Sequence changes in a nanobody designed against a rhodanese-related sulfurtransferase

The target was a rhodanese-related sulfurtransferase from Flavobacteriales.

Target sequence: MKSLSELINDPATHLIDVREPYEVDEVSVDGAENIPMGDVADELEKFKSMEGNIVVFCRSGGRSASVMQFLQQNGVENVTNGGGYADVQAHQK

Starting nanobody (numbered sequentially, not by an antibody scheme): QVQLQESGGGLVQAGGSLRLSCAASGFSIKRYTMGWYRQAPGKEREFVAAINQLGITNYADSVKGRFTISRDNAKNTVYLQMNSLKPEDTAVYYCAASLEEDRLSVDYWGQGTQVTVSS

Backbone model:
């Protein structure tokens, strides 16, 4: 079982920033795809097609906790809450 | 300009029901956690209910089972169905929008609508 740090640094992991685009424009996380929380339900098939682990994160971990719960309830079980973008960046090597 | 406009308040007997509406303009509620807060005379504004962008709801213990929050993103409107009203529910009710799910951070407030529950 991989630690959060191992997940974040694994090139096969899908890093997903669920913040709004204007927030990502201000501070972006290298290697992350932006899927705003309000679009996650519409993008459910995209999440299901992702092979490998998924780390979702936001500004402070609150939005991403909700996204993780929603995805898991809808059959996307390989999701971990990465917390805030600064937490994710702090793990990146 | 951003606006949240509440409606549906009024006077009701204890045990009765009211449905509050909050229409948003100038922004899309799809992107926000929407909520209701209330403030009784001489008291602090308190959390009542919230519904996040994914439809997940949260309620204050004092209203669980009696109040239901819902959202209609197509109409840019959020609702609060209030059943089994008690005199202690008397307050001005405010609609709120927050990008964060943190209860301490509200980006936009409505003007409020008075709800008065008489015994």
């Amino acid at each position: 079982m991989k630690s959060l740090s191992e997940l974040i640094n694994d090139p096969a992991t899908h890093l997903i920033d669920v913040r709004e685009p204007y927030e990502v424009d201000e501070v972006s996380v290298d290697g992350a795809e932006n899927i705003p929380m309000g679009d996650v339900a519409d993008e459910l098939e995209k999440f299901k097609s992702m092979e490998g682990n998924i780390v979702v994160f936001c500004r402070s971990g609150g939005r991403s906790a909700s996204v993780m719960q929603f995805l898991q309830q809808n059959g996307v079980e390989n999701v971990t809450n990465g917390g805030g973008y600064a937490d994710v960046q702090a793990h990146q090597k | 300009q951003v606006q949240l406009q509440e409606s549906g308040g009024g006077l009701v007997q204890a045990g009765g029901s009211l449905r509050l509406s909050c229409a948003a303009s100038g922004f899309s509620i799809k992107r926000y956690t929407m909520g209701w807060y209330r403030q009784a005379p001489g008291k602090e504004r308190e959390f009542v209910a919230a519904i996040n962008q994914l439809g997940i709801t949260n309620y204050a213990d004092s209203v669980k089972g009696r109040f239901t929050i819902s959202r209609d993103n197509a109409k840019n409107t959020v609702y609060l169905q209030m059943n089994s009203l008690k005199p202690e529910d008397t307050a001005v009710y405010y609609c709120a929008a927050s990008l964060e799910e943190d209860r301490l951070s509200v980006d936009y407030w409505g003007q409020g609508t008075q709800v008065t529950v008489s015994s």

All structures and effects on binding were computed rather than measured.

The first variant carried Asn52Tyr in CDR2, where the asparagine lay against target Met37 and hydrogen-bonded to target Ser66. Predicted binding was far weaker than for the starting design, which remained the baseline. The nanobody could not be placed reliably on the target, possibly because this site had no room for an aromatic ring.

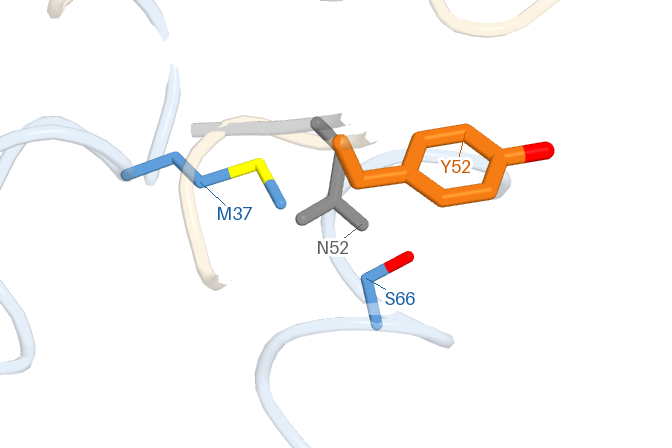
Asn52Tyr, with the old side chain in gray, the new one in orange, and target Met37 and Ser66 in blue. Throughout, dashed lines are the polar contacts of just the one model drawn; a bond that most other predictions lack is treated as absent in the text.

Lys30Glu/Leu54His replaced a CDR1 lysine that formed salt bridges with target Asp39 and Asp42, and a CDR2 leucine nestled among target Met37, Val40, Ser66, Val67 and Phe70. The variant ranked far lower and gave no dependable binding mode. Charge repulsion at the aspartates and a polar ring in a largely hydrophobic patch were both plausible causes.

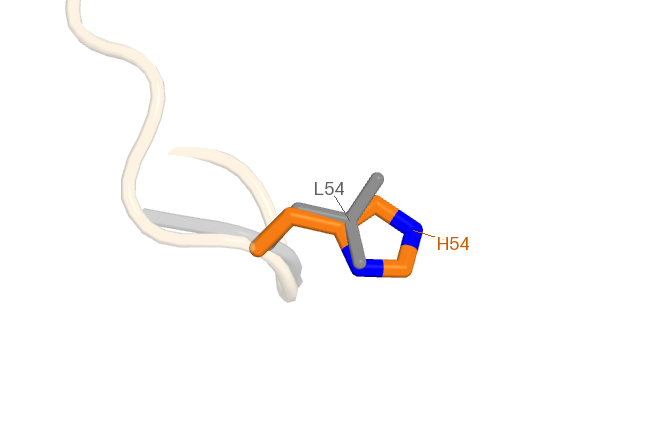
Leu54His, with the old binder superposed on the new pose.

Ser98Gly altered a CDR3 residue that had no persistent contact with the target. The change was computed to be favorable and entered the baseline. Gly98 made no stable contact either, but binder Ile56 now touched target Ser66, binder Glu101 lost its hydrogen bond to that serine, and binder Glu100 no longer lay near the like-charged target Glu23. Glycine may have acted indirectly, letting the loop settle differently.

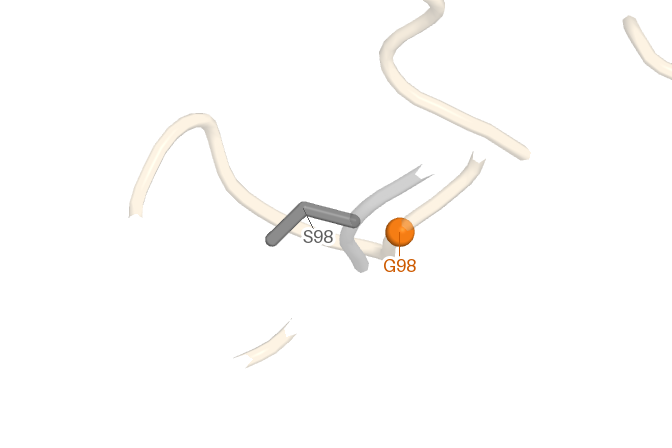
The site of Ser98Gly in the binder.

Ser105Glu changed another CDR3 serine lacking a stable target contact. This variant ranked lower, even though Glu105 formed a salt bridge with target Arg59. The contacts did not explain the result, although exposed ion pairs often fail to repay the cost of shedding water.

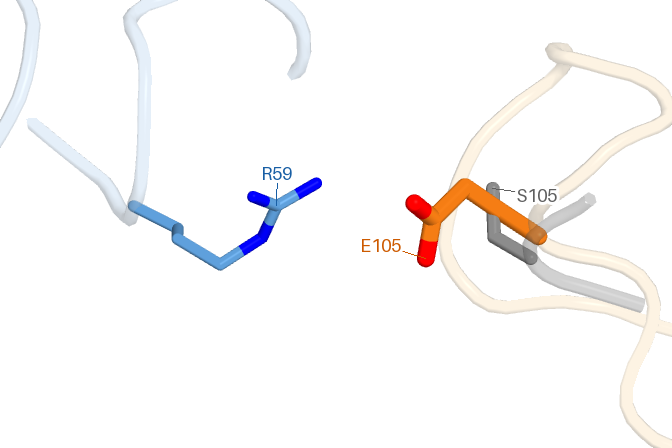
Ser105Glu, shown with target Arg59.

In Arg31His/Glu100Asp, the original CDR1 arginine had formed salt bridges with target Glu20 and Asp39, and the CDR3 glutamate had paired with target Arg63. Predicted binding was weaker. His31 only rested against Glu20, and Asp100 held no lasting contact. The shorter side chains probably fell short of their polar partners, though either change could have dominated.

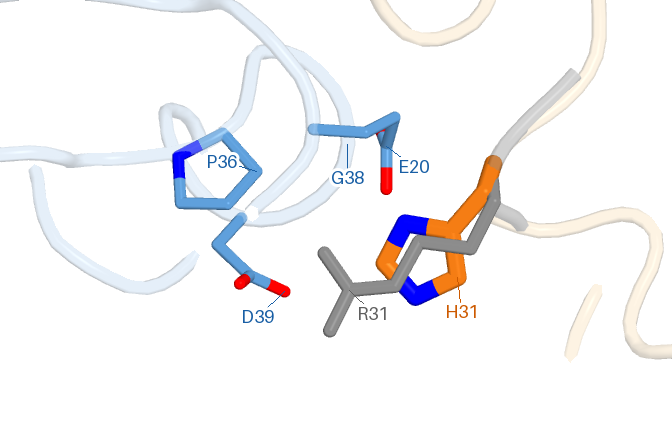
Arg31His, shown with target Glu20, Pro36, Gly38 and Asp39.

Arg31Leu/Leu99Phe replaced the same arginine, the partner of target Glu20 and Asp39, along with a CDR3 leucine that leaned on target Arg63. The pair was computed to be highly unfavorable, and no reliable complex emerged. Leucine cannot reproduce the arginine's polar bonds, and phenylalanine may have been too bulky beside Arg63.

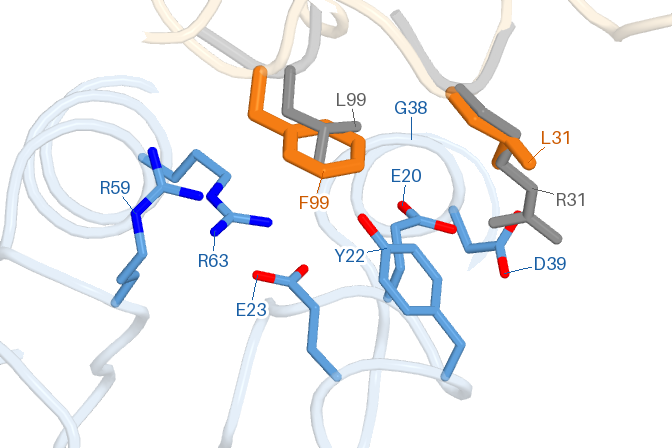
Arg31Leu/Leu99Phe, with target residues including Glu20, Tyr22, Asp39 and Arg63.

Glu100Tyr exchanged the glutamate paired with target Arg63 for an aromatic residue. It ranked far below the baseline. Tyr100 merely grazed target Arg59 and Arg63, and binder Arg31 lost its packing against target Glu20. The ring apparently offered little in return for the lost salt bridge.

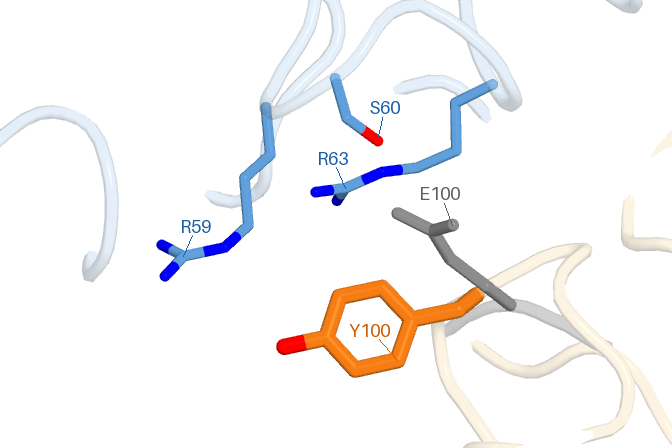
Glu100Tyr, shown with target Arg59, Ser60 and Arg63.

Gln53Arg/Ile56Ser altered CDR2, where the glutamine touched target Met37 and Gly38 and the isoleucine touched target Ser66. Predicted binding was stronger, and both changes joined Ser98Gly in the baseline. Arg53 kept the glutamine's contacts and also reached target Arg63, despite their like charges, while Ser56 made no stable contact. Binder Glu101 gained packing against target Met37, Gly62 and Arg63, and binder Asn52 lost its hydrogen bond to Ser66. The broader packing may have outweighed the repulsion, but neither change could be credited alone.

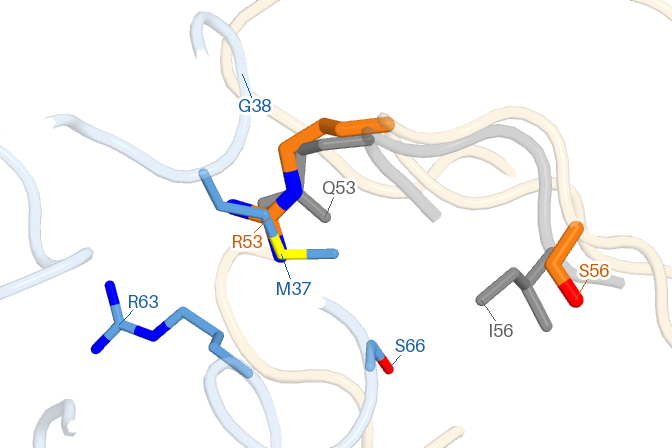
Gln53Arg/Ile56Ser, shown with target Met37, Gly38, Arg63 and Ser66.

Arg53Pro replaced the new arginine, which lay along target Met37, Gly38 and Arg63. The variant ranked much lower. Pro53 retained only Met37, binder Asn52 and Glu101 both came away from that methionine, and binder Leu54 lost target Val40, although Asn52 regained its hydrogen bond to target Ser66. Proline's short, rigid ring probably disturbed the seating of the whole loop.

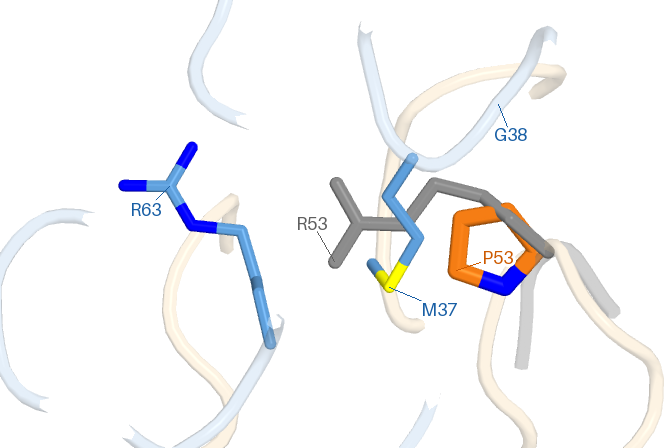
Arg53Pro, shown with target Met37, Gly38 and Arg63.

Leu54Phe enlarged the residue seated among target Met37, Val40, Ser66, Val67 and Phe70. This was computed to be strongly unfavorable. Phe54 touched only Met37, and binder Asn52 lost its own contact with that residue. The patch seemed to select for shape as well as hydrophobicity, admitting a branched chain more readily than a flat ring.

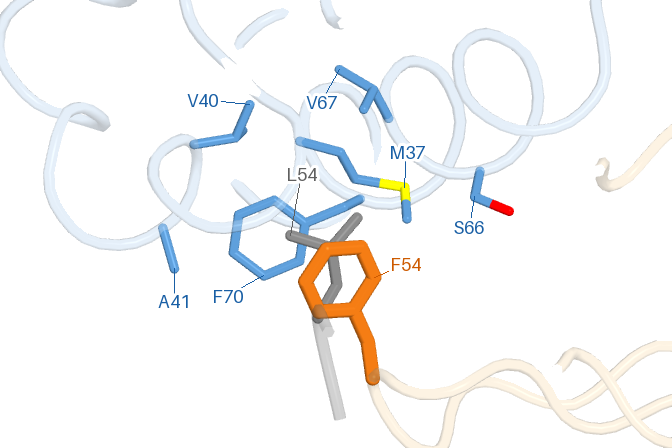
Leu54Phe, shown with target Met37, Val40, Ala41, Ser66, Val67 and Phe70.

Leu99Asn put a polar residue of similar size in place of the leucine against target Arg63. Predicted binding became much weaker. Asn99 instead hydrogen-bonded to target Tyr22, binder Glu100 gained a salt bridge with target Arg59, and binder Glu101 lost packing against target Ser66. The new polar bonds apparently could not replace nonpolar contact along the Arg63 side chain.

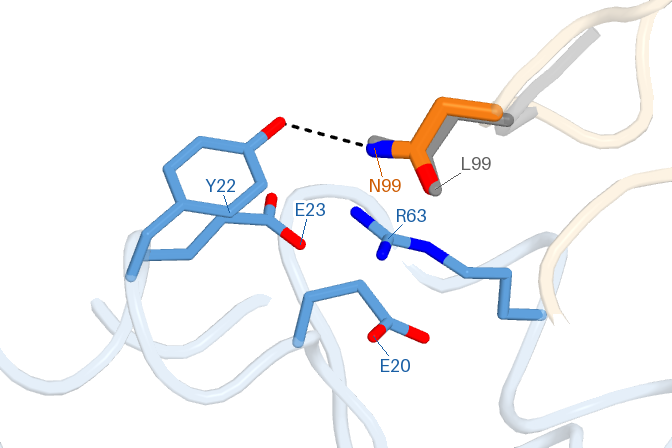
Leu99Asn, shown with target Glu20, Tyr22, Glu23 and Arg63.

Arg31Tyr substituted the arginine that bridged target Glu20 and Asp39. The variant ranked about level with the baseline and was not carried forward. Tyr31 lay across target Glu20, Pro36, Gly38 and Asp39 and hydrogen-bonded to Asp39. Binder Leu99 gained contact with target Tyr22, while binder Leu54 lost target Ser66. Wider packing and a hydrogen bond seemed to compensate for the salt bridges, suggesting that positive charge was not essential here.

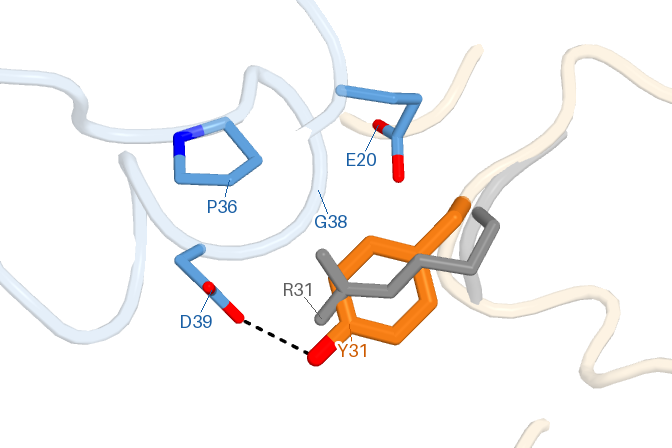
Arg31Tyr, shown with target Glu20, Pro36, Gly38 and Asp39.

Leu99Met/Glu100Asp changed the leucine resting on target Arg63 and the glutamate paired with it, which in this baseline again lay near target Glu23. The combination was computed to be very unfavorable. Met99 touched target Tyr22 instead, and binder Glu101 lost packing against target Met37 and Ser66, while binder Lys30 gained packing against target Asp39. Asp100 kept the Arg63 salt bridge this time, so that bond was apparently insufficient without the surrounding CDR3 fit.

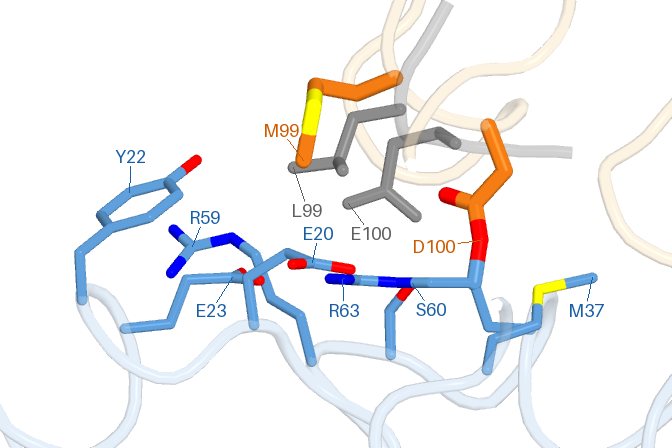
Leu99Met/Glu100Asp, with target residues including Tyr22, Glu23, Met37 and Arg63.

Asn52Met/Glu100Gln replaced the asparagine beside target Met37 and neutralized the glutamate paired with target Arg63. It ranked far lower, and its position on the target was uncertain. Crowding by the longer methionine, loss of the ion pair, or both could have been responsible.

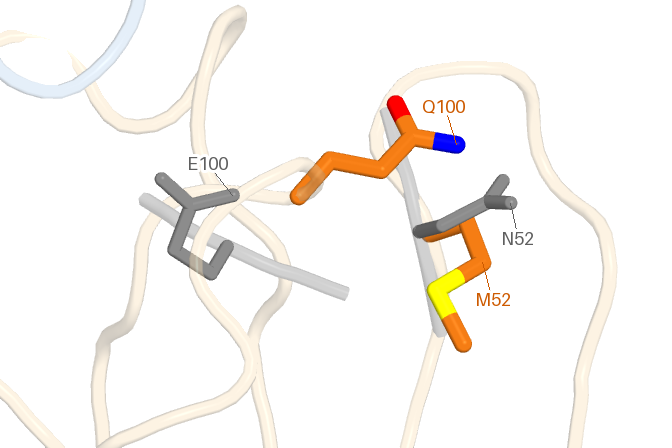
Asn52Met/Glu100Gln, with the old binder superposed on the new pose.

Arg31Val/Leu54Met exchanged the arginine facing target Glu20 and Asp39 and the leucine in the patch around target Val40, Val67 and Phe70. Predicted binding was far weaker, with no well-defined complex. Valine offers neither the reach nor the hydrogen bonding of arginine and tyrosine, and the flexible methionine may have filled the patch less snugly.

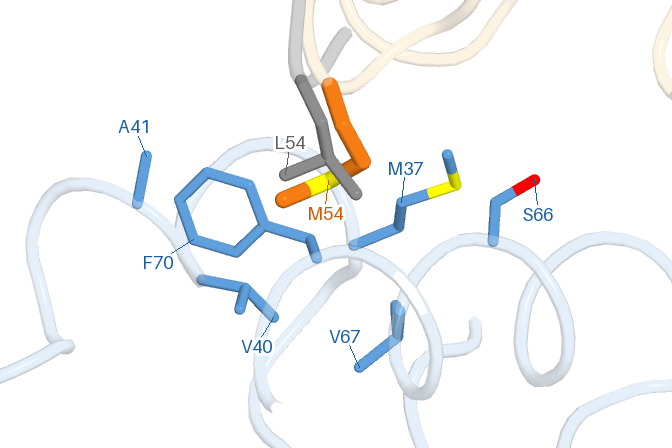
Leu54Met, shown with target Met37, Val40, Ala41, Ser66, Val67 and Phe70.

Arg31Gln/Arg53Tyr replaced both the arginine paired with target Glu20 and Asp39 and the one lying along target Met37, Gly38 and Arg63. Together the changes were computed to be highly unfavorable, and the modelled arrangement was too uncertain to interpret. Glutamine may have been too short for its site, or tyrosine too broad.

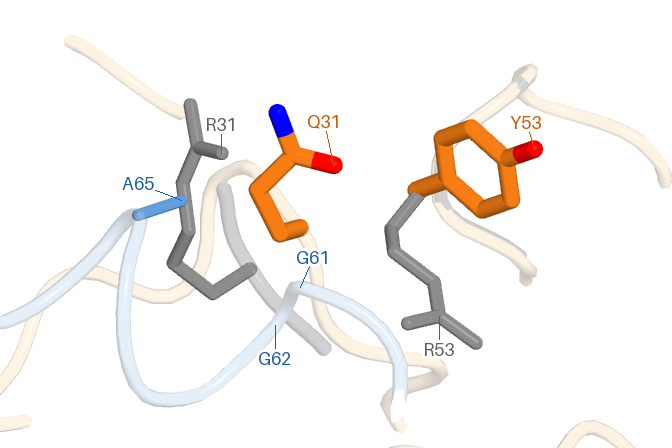
Arg31Gln/Arg53Tyr, with the old binder superposed on the new pose and target Gly61, Gly62 and Ala65 drawn.

Asn52Gln/Arg53Ser altered neighbors that both touched target Met37, with the arginine also reaching target Gly38 and Arg63. The variant ranked much lower and could not be positioned with confidence. Lengthening one side chain while shortening the next may have spoiled the fit around the methionine.

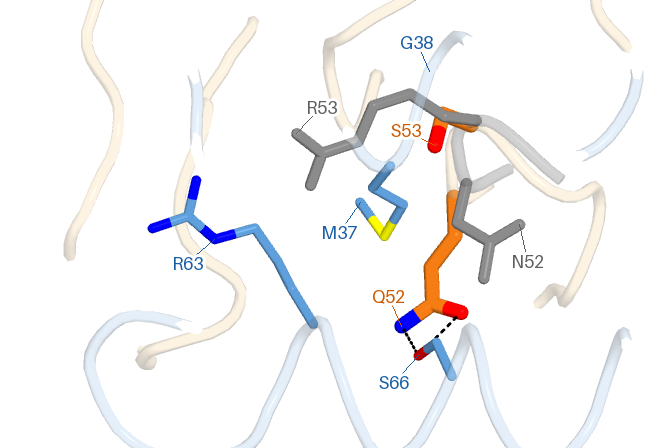
Asn52Gln/Arg53Ser, shown with target Met37, Gly38, Arg63 and Ser66.

Arg53Lys placed a different basic residue at the position contacting target Met37, Gly38 and Arg63. Predicted binding was much weaker, and no trustworthy binding mode was found. Because the charge was unchanged, the flat guanidinium group or longer reach of arginine may have mattered, but there were no reliable contacts to confirm this.

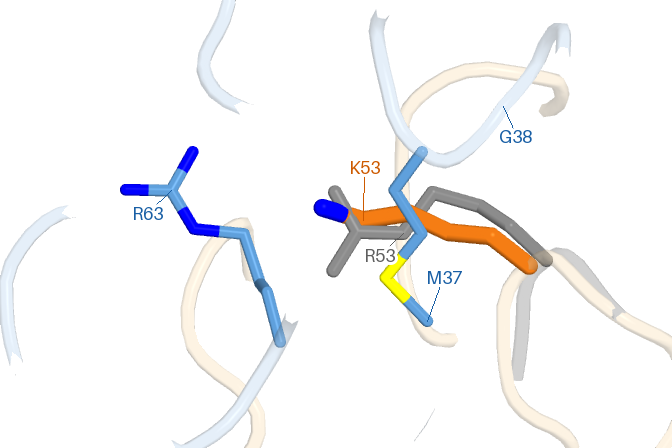
Arg53Lys, shown with target Met37, Gly38 and Arg63.

The best design overall carried Gln53Arg/Ile56Ser/Ser98Gly. It ranked far higher than the starting nanobody, and its interface was predicted with confidence.

Final sequence: QVQLQESGGGLVQAGGSLRLSCAASGFSIKRYTMGWYRQAPGKEREFVAAINRLGSTNYADSVKGRFTISRDNAKNTVYLQMNSLKPEDTAVYYCAAGLEEDRLSVDYWGQGTQVTVSS

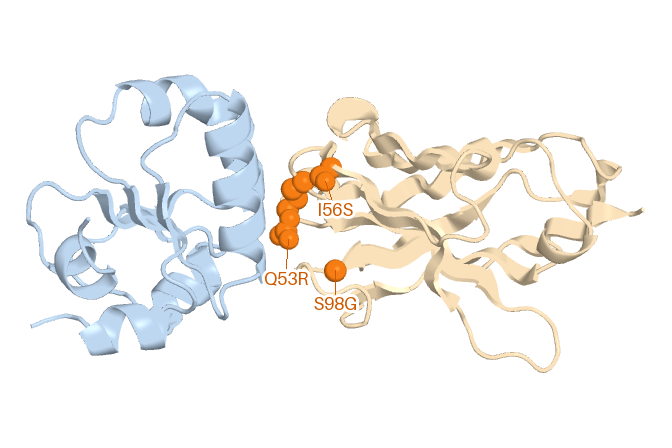
The whole final complex, with the target in pale blue, the binder in pale orange, and the side chains that differ from the start as orange spheres.

Taken together, the predictions favored a binder that engaged this target with all three loops. In CDR1, Lys30 and Arg31 faced the acidic target residues Glu20, Asp39 and Asp42. Position 31 appeared to need a long side chain able to bond with Asp39, with arginine and tyrosine serving about equally. The case for Lys30 rested mainly on its salt bridges, since it was never changed alone.

In CDR2, the predictions favored a close fit around target Met37: a compact Asn52, Arg53 extending to target Arg63, and Leu54 in the hydrophobic patch completed by target Val40, Val67 and Phe70. In CDR3, they favored the nonpolar Leu99 and acidic Glu100 against target Arg63, with Glu101, which was never varied, packing nearby and hydrogen-bonding to target Ser66. Gly98 was favorable without a stable contact of its own, whereas Ser56 was introduced only alongside Arg53.

The changes to avoid, on these predictions, were aromatic rings at binder positions 52, 54 and 100, proline or lysine at 53, asparagine at 99 and glutamate at 105. Shorter residues at 31 and charge reversal at 30 were also suspect, though tested only in combination. A new salt bridge or hydrogen bond did not ensure stronger predicted binding, and the predictions favored preserving the packing around target Met37 and Arg63.